The target was a peptidyl-prolyl cis-trans isomerase from Chloroflexota: MHACLSQLKTTPTPTAGSANPPALTGTPVNLSGGLQYYDVRVGCGPAAQSGSNVSLEYTSWLKRRGKKFDSSYDRQGQPLTFQLGQGKVIPGFDQGLDGMKQGGERIIIIPPALGYGAQANGPIPANSVLIFDVVMGSIS

The starting binder was a nanobody, numbered sequentially along its chain: QVQLVESGGGLVQAGGSLRLSCAASGFTLRNANVYWYRQAPGKEREWVAAIIRLSIGNEYADSVKGRFTISRDNAKNTVYLQMNSLKPEDTAVYYCYVRDDSDYWGQGTQVTVSA

The predicted pose of the binder on its target:
Amino acid sequence: MHACLSQLKTTPTPTAGSANPPALTGTPVNLSGGLQYYDVRVGCGPAAQSGSNVSLEYTSWLKRRGKKFDSSYDRQGQPLTFQLGQGKVIPGFDQGLDGMKQGGERIIIIPPALGYGAQANGPIPANSVLIFDVVMGSIS
Amino acid sequence: QVQLVESGGGLVQAGGSLRLSCAASGFTLRNANVYWYRQAPGKEREWVAAIIRLSIGNEYADSVKGRFTISRDNAKNTVYLQMNSLKPEDTAVYYCYVRDDSDYWGQGTQVTVSA
């Protein structure tokens, strides 16, 4: 299979930093613990896995009300960088990124047990389901 | 009502240090996403540092990485920005910002770094 070098440059980003969550279309991939994801676009090259260093952009919303609560785009697009699978982020984010490829875009639906739990967490209500839209940059 | 009040700004020579404080009243900073922004004269406001609930690590703009440290003291409901190895380019008004159901900005504190 050819590397999808030129195809990666036409990524639609209608939800980059947007106040409104993306429309969820198609059938999600179901993972353990009620975690789900939708690949908006599959990237190229080796897949991210536990131990990979990832650099990515994201936006997040509460599913119930569609309220945006965080975005790396609001930090002038400074990517979030961390080692995957090492507990550096909430469990559903850590698990939902597994298998992403460089340049891919994925929407991750995180149930409370893999997010911020059954108790309110600042502005995040108890038992919140979270929506993340992630654009993967580099993987190493 | 909800307030964010910055303090700790001032005049300092290049290479010096300052510690900015942002005290919150009317809501708790515990588990909030908290940010520092700055705005130099004639420039757009730019992000400097953040504590975000998504990750256990703090986030920094490339221009301040290794020199600035953001922290939070939940008991005092206060966020700090420790600024070391200051440069004239760090001269700006520094703003504390908190995002929750509403967006809250502090009034700003002036930092001036002389050559």

Every structure and outcome here was predicted, with no measurement behind it.

The first trial made the change I52W in the binder's CDR2 and was predicted to bind far worse than the starting design, our incumbent. Ile52 had only grazed the target's Tyr58, Asp70, Arg75 and Leu80, and with tryptophan there the binder could not be placed reliably. Perhaps the large, rigid indole needed more room than those light contacts suggested.

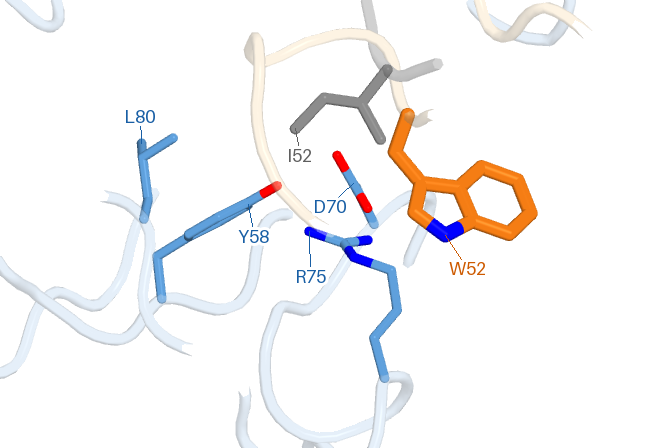
I52W is shown with the old side chain in gray, the new one in orange, and target Tyr58, Asp70, Arg75 and Leu80 in blue. These views use one predicted model apiece and draw its polar contacts as dashes; the text counts only contacts that most of the models share.

The second trial, Y35K in CDR1, was expected to hurt badly. The binder's Tyr35 had rested against target Arg75, whereas the lysine variant had no dependable pose. An aromatic ring can lie along an arginine, and lysine probably sacrificed that fit while bringing like charges together.

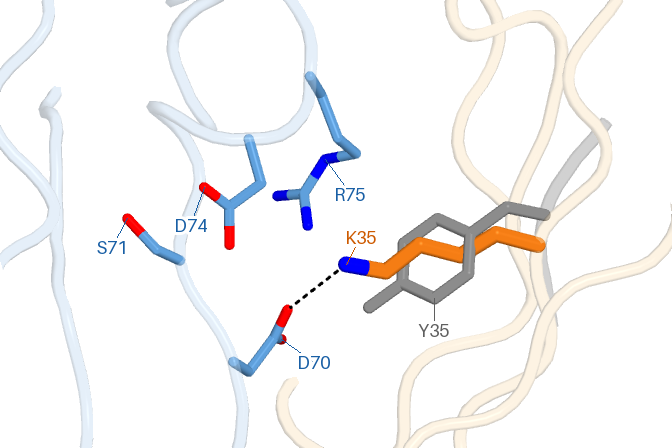
Y35K is shown beside target Asp70, Ser71, Asp74 and Arg75.

In the third trial, Y35Q was inferior by the score. Glutamine still lay against target Arg75, and the backbone of binder Arg45 gained a hydrogen bond to target Gln76. However, the binder's Asp62 and Asp101 lost hydrogen bonds to target Gln78 and Lys67, respectively, and its Arg99 came away from target Phe69. A flexible amide apparently seated the binder less well than the ring had.

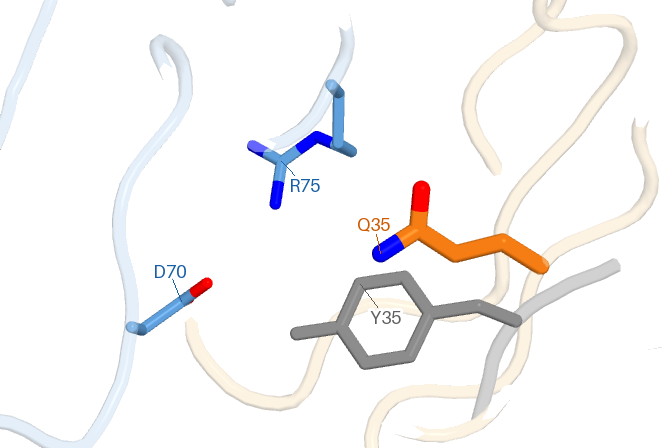
Y35Q is shown with target Asp70 and Arg75.

Y35R, the fourth trial, was predicted to destabilize the complex severely. The tyrosine's packing on target Arg75 gave way to an uncertain placement, as with lysine. Together these trials suggested that losing the ring was costly and adding positive charge costlier still. The starting design remained the incumbent.

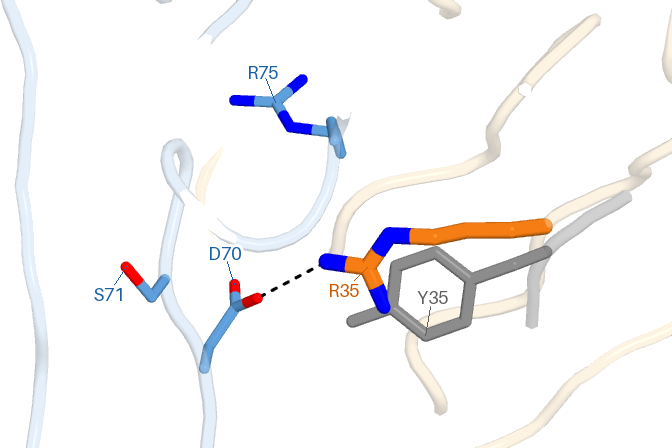
Y35R is shown near target Asp70, Ser71 and Arg75.

The fifth trial introduced R30S in CDR1 and was predicted to bind better. Binder Arg30 had merely brushed target Gly122, and serine made no lasting contact. Elsewhere, binder Ser55 gained a hydrogen bond to the backbone of target Lys88, while binder Arg99 left target Phe69. Shedding a positive charge may have suited a site rich in lysine and arginine, though the local contacts offered little explanation. This design became the incumbent.

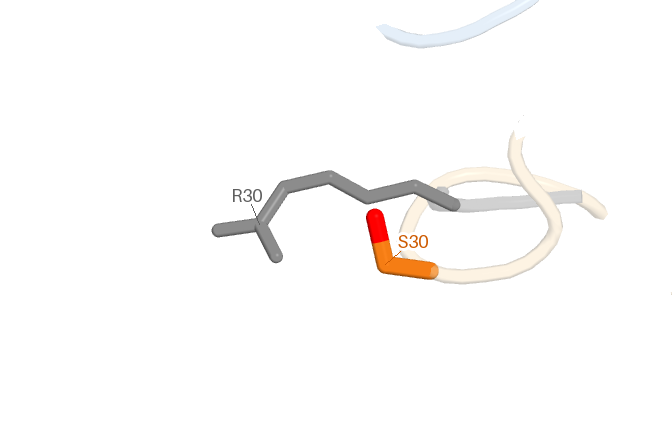
R30S is shown with no target residue near enough to draw.

The sixth trial combined N31R, L54F and D101A, and was far inferior by the score. In the incumbent, Asn31 had leaned on target Asn121, and Asp101 in CDR3 had formed a salt bridge with target Lys67. Leu54 in CDR2 had occupied a hydrophobic pocket lined by the target's Tyr58, Leu80, Val89, Ile90, Phe93 and Phe132. The variant gave no trustworthy pose, and this trial alone could not apportion the blame.

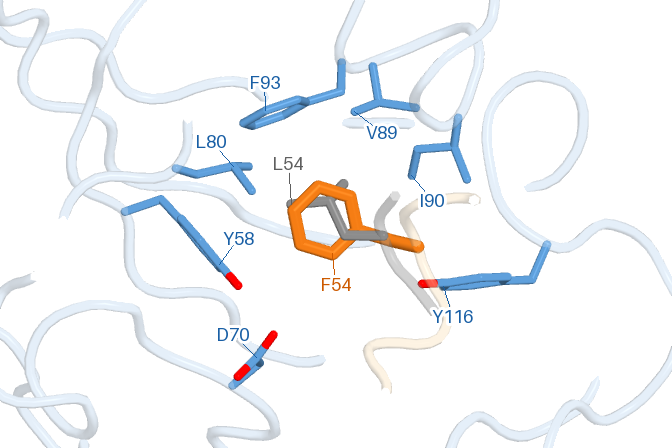
L54F is shown among target Tyr58, Leu80, Val89, Ile90, Phe93 and Tyr116.

Together, L54F, D100N and D101G, the seventh trial, were predicted to bind much worse. They altered the pocket leucine, the aspartate that had packed against target Pro123, and the one paired with target Lys67. Again the binder's position was unresolved. Both combinations had changed positions 54 and 101, so either was a suspect.

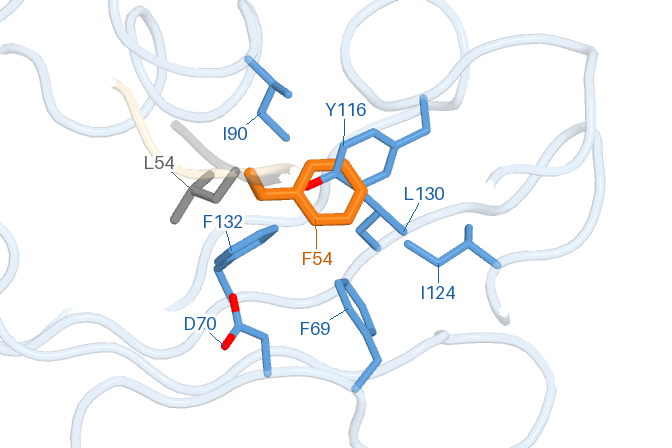
L54F is shown with the variant laid onto the earlier pose, near target Phe69, Ile90, Tyr116 and Phe132.

The eighth trial made S55V in CDR2, a change expected to hurt. Valine had no hydroxyl to keep the serine's hydrogen bond to the backbone of target Lys88, and it settled against target Leu80 instead. Binder Leu54 lost its own contact with Leu80, and binder Asp62 its hydrogen bonding to target Gln78. The new packing seemed to come at a neighbor's expense, and serine stayed.

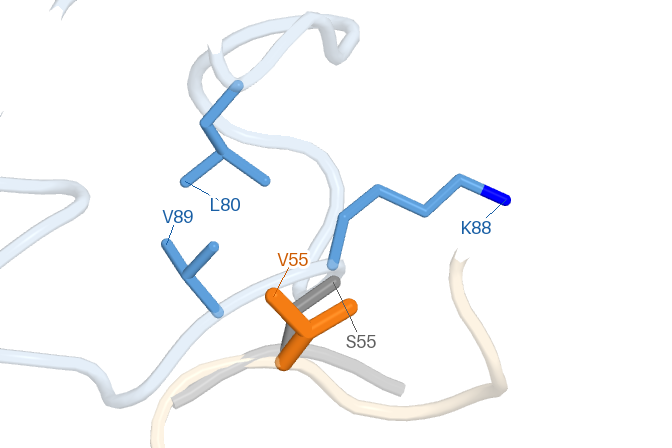
S55V is shown beside target Leu80, Lys88 and Val89.

For the ninth trial, Y35D, I52A and R99K were predicted to destabilize the complex greatly. The binder's Tyr35 and Ile52 had both pressed on target Arg75, and its Arg99 had formed a salt bridge with target Asp74. No reliable arrangement emerged afterward. Stripping the packing from Arg75 was a plausible cause, although the changes could not be separated.

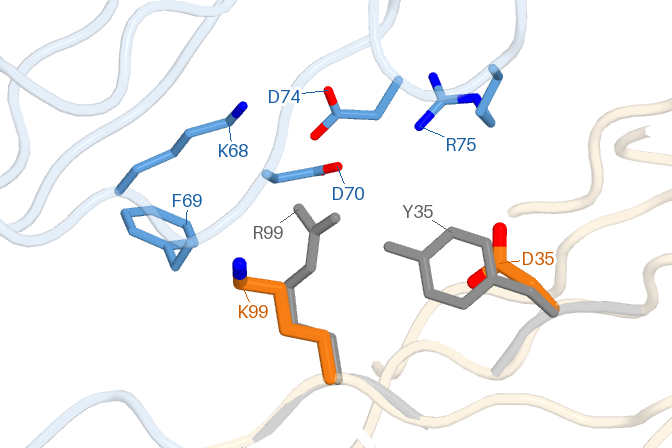
R99K and Y35D are shown with the variant laid onto the earlier pose, near target Lys68, Phe69, Asp70, Asp74 and Arg75.

The tenth trial took L54F alone, and predicted binding was far worse. Phenylalanine kept the leucine's pocket contacts and backbone hydrogen bonds, and even added packing against target Tyr116, so the contacts did not explain the loss. The ring may have crowded a pocket better shaped for leucine. This change could have been enough to sink the sixth and seventh trials, though that did not clear its companions. The R30S design remained the incumbent.

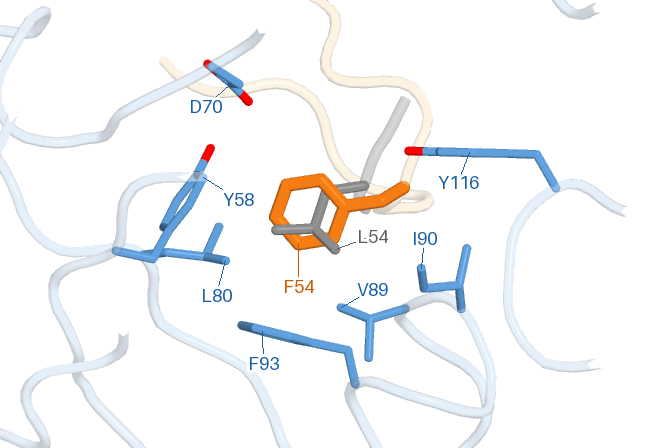
L54F is shown with target Tyr58, Asp70, Leu80, Val89, Ile90, Phe93 and Tyr116.

In the eleventh trial, R53Q in CDR2 was superior by the score. Arginine had stretched across the target's Tyr116, Pro123 and Ile124 and hydrogen-bonded to its Asn121. Glutamine kept the Tyr116 packing and the Asn121 bond, and also reached the Asn121 backbone, while binder Asn33 gained a hydrogen bond to the backbone of target Phe69. A shorter, neutral amide seemed to suit this loop, and R53Q joined R30S in the incumbent.

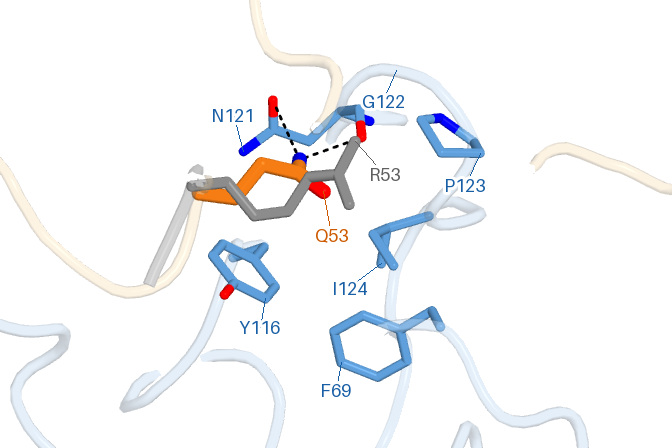
R53Q is shown against target Tyr116, Asn121, Gly122, Pro123 and Ile124.

The twelfth trial brought G57D in CDR2 together with D100G and S102D in CDR3, and was predicted to stabilize the complex. Like the glycine before it, Asp57 found no steady partner. Gly100 preserved a backbone hydrogen bond to target Lys67, and Asp102 just reached target Arg65, Lys67 and Pro123, where serine had made no lasting contact.

Elsewhere, binder Phe27 gained packing on target Gly122 and Pro123, as did binder Val98 on Pro123, although the hydrogen bonds gained in the previous trial disappeared. Glycine's flexibility and the extra negative charge may have let the loops settle differently, but no single change could take the credit. All three were carried forward.

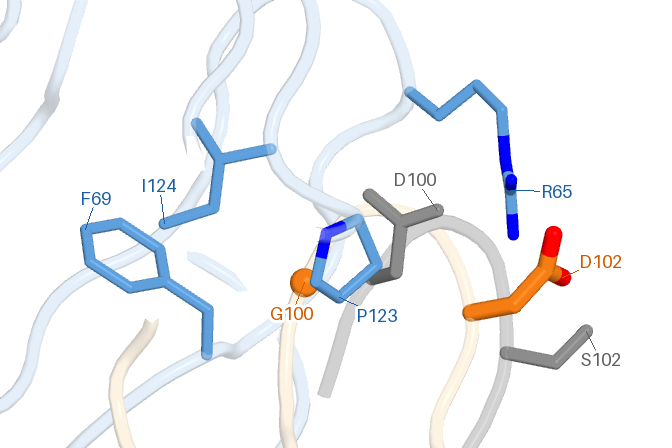
D100G and S102D are shown with the old binder laid onto the new pose, near target Arg65, Phe69, Pro123 and Ile124.

L54Y, the thirteenth trial, was expected to hurt greatly. Tyrosine made hydrogen bonds to target Tyr58 and Asp70 and added packing on target Phe69 and Tyr116, but gave up the leucine's contacts with Leu80 and Phe93. As with phenylalanine, an aromatic ring seemed a poor match for the pocket, even with polar partners available.

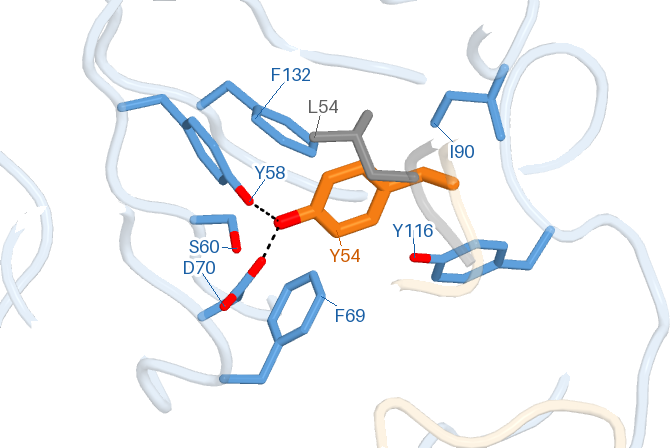
L54Y is shown among target Tyr58, Phe69, Asp70, Ile90, Tyr116 and Phe132.

The fourteenth trial, Y104V in CDR3, left predicted binding about the same. Tyrosine had rested on target Pro123, while valine held no persistent contact. That packing was apparently dispensable, perhaps because binder Phe27 and Val98 still covered the proline. The incumbent kept its tyrosine.

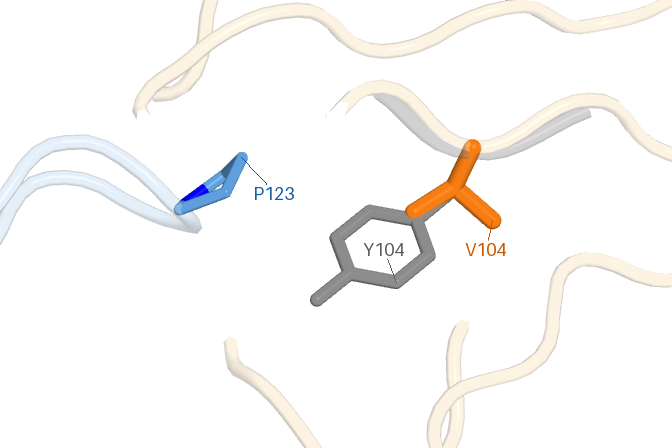
Y104V is shown next to target Pro123.

The fifteenth trial combined N33D, S55N and D101G, and was far inferior by the score. Binder Asp101 had by then formed salt bridges with target Arg64 and Arg65 and packed against target Leu62 and Pro125, whereas glycine only skimmed target Lys67 and Pro123. Binder positions 33 and 55 had both made glancing contacts; now Asp33 put a negative charge near target Asp70, and Asn55 leaned on target Leu80. Lost salt bridges and new repulsion were both plausible causes, but neither was isolated.

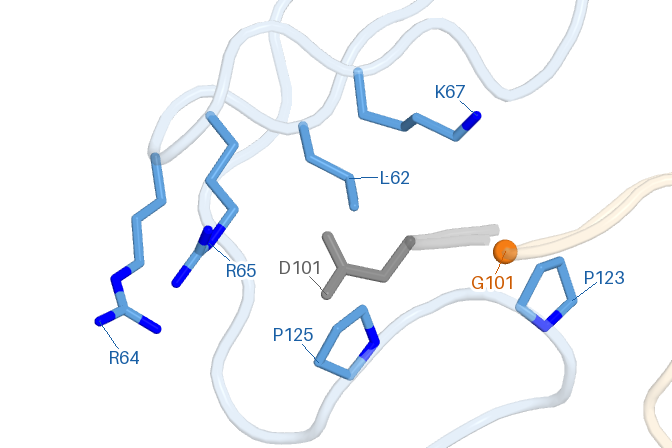
D101G is shown with target Leu62, Arg64, Arg65, Lys67, Pro123 and Pro125.

The best design was therefore that of the twelfth trial, carrying R30S, R53Q, G57D, D100G and S102D. It was predicted to bind far better than the start, with a confidently modelled interface.

Its sequence was: QVQLVESGGGLVQAGGSLRLSCAASGFTLSNANVYWYRQAPGKEREWVAAIIQLSIDNEYADSVKGRFTISRDNAKNTVYLQMNSLKPEDTAVYYCYVRGDDDYWGQGTQVTVSA

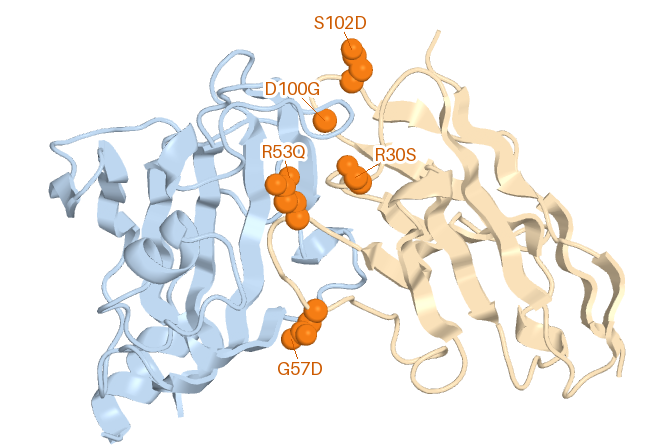
The whole final complex is shown with the target in pale blue, the binder in pale orange, and side chains that differ from the start as orange spheres.

So what did this target want from a binder? The predictions favored leucine at binder position 54 in the hydrophobic pocket, with the CDR2 backbone bonded to target Lys88 and Ile90. Beside it they preferred glutamine at 53, facing target Asn121, and a small serine at 55. They also favored tyrosine at 35, which ended up hydrogen-bonded to target Phe69 and Asp70, and serine over arginine at 30. Less directly, they supported nonpolar cover for target Pro123 and an acidic CDR3, with Asp101 facing target Arg64 and Arg65 while binder Arg99 paired with target Asp74. They argued against aromatic rings at 54, tryptophan at 52, valine at 55, and replacing the ring at 35, especially with a positive charge.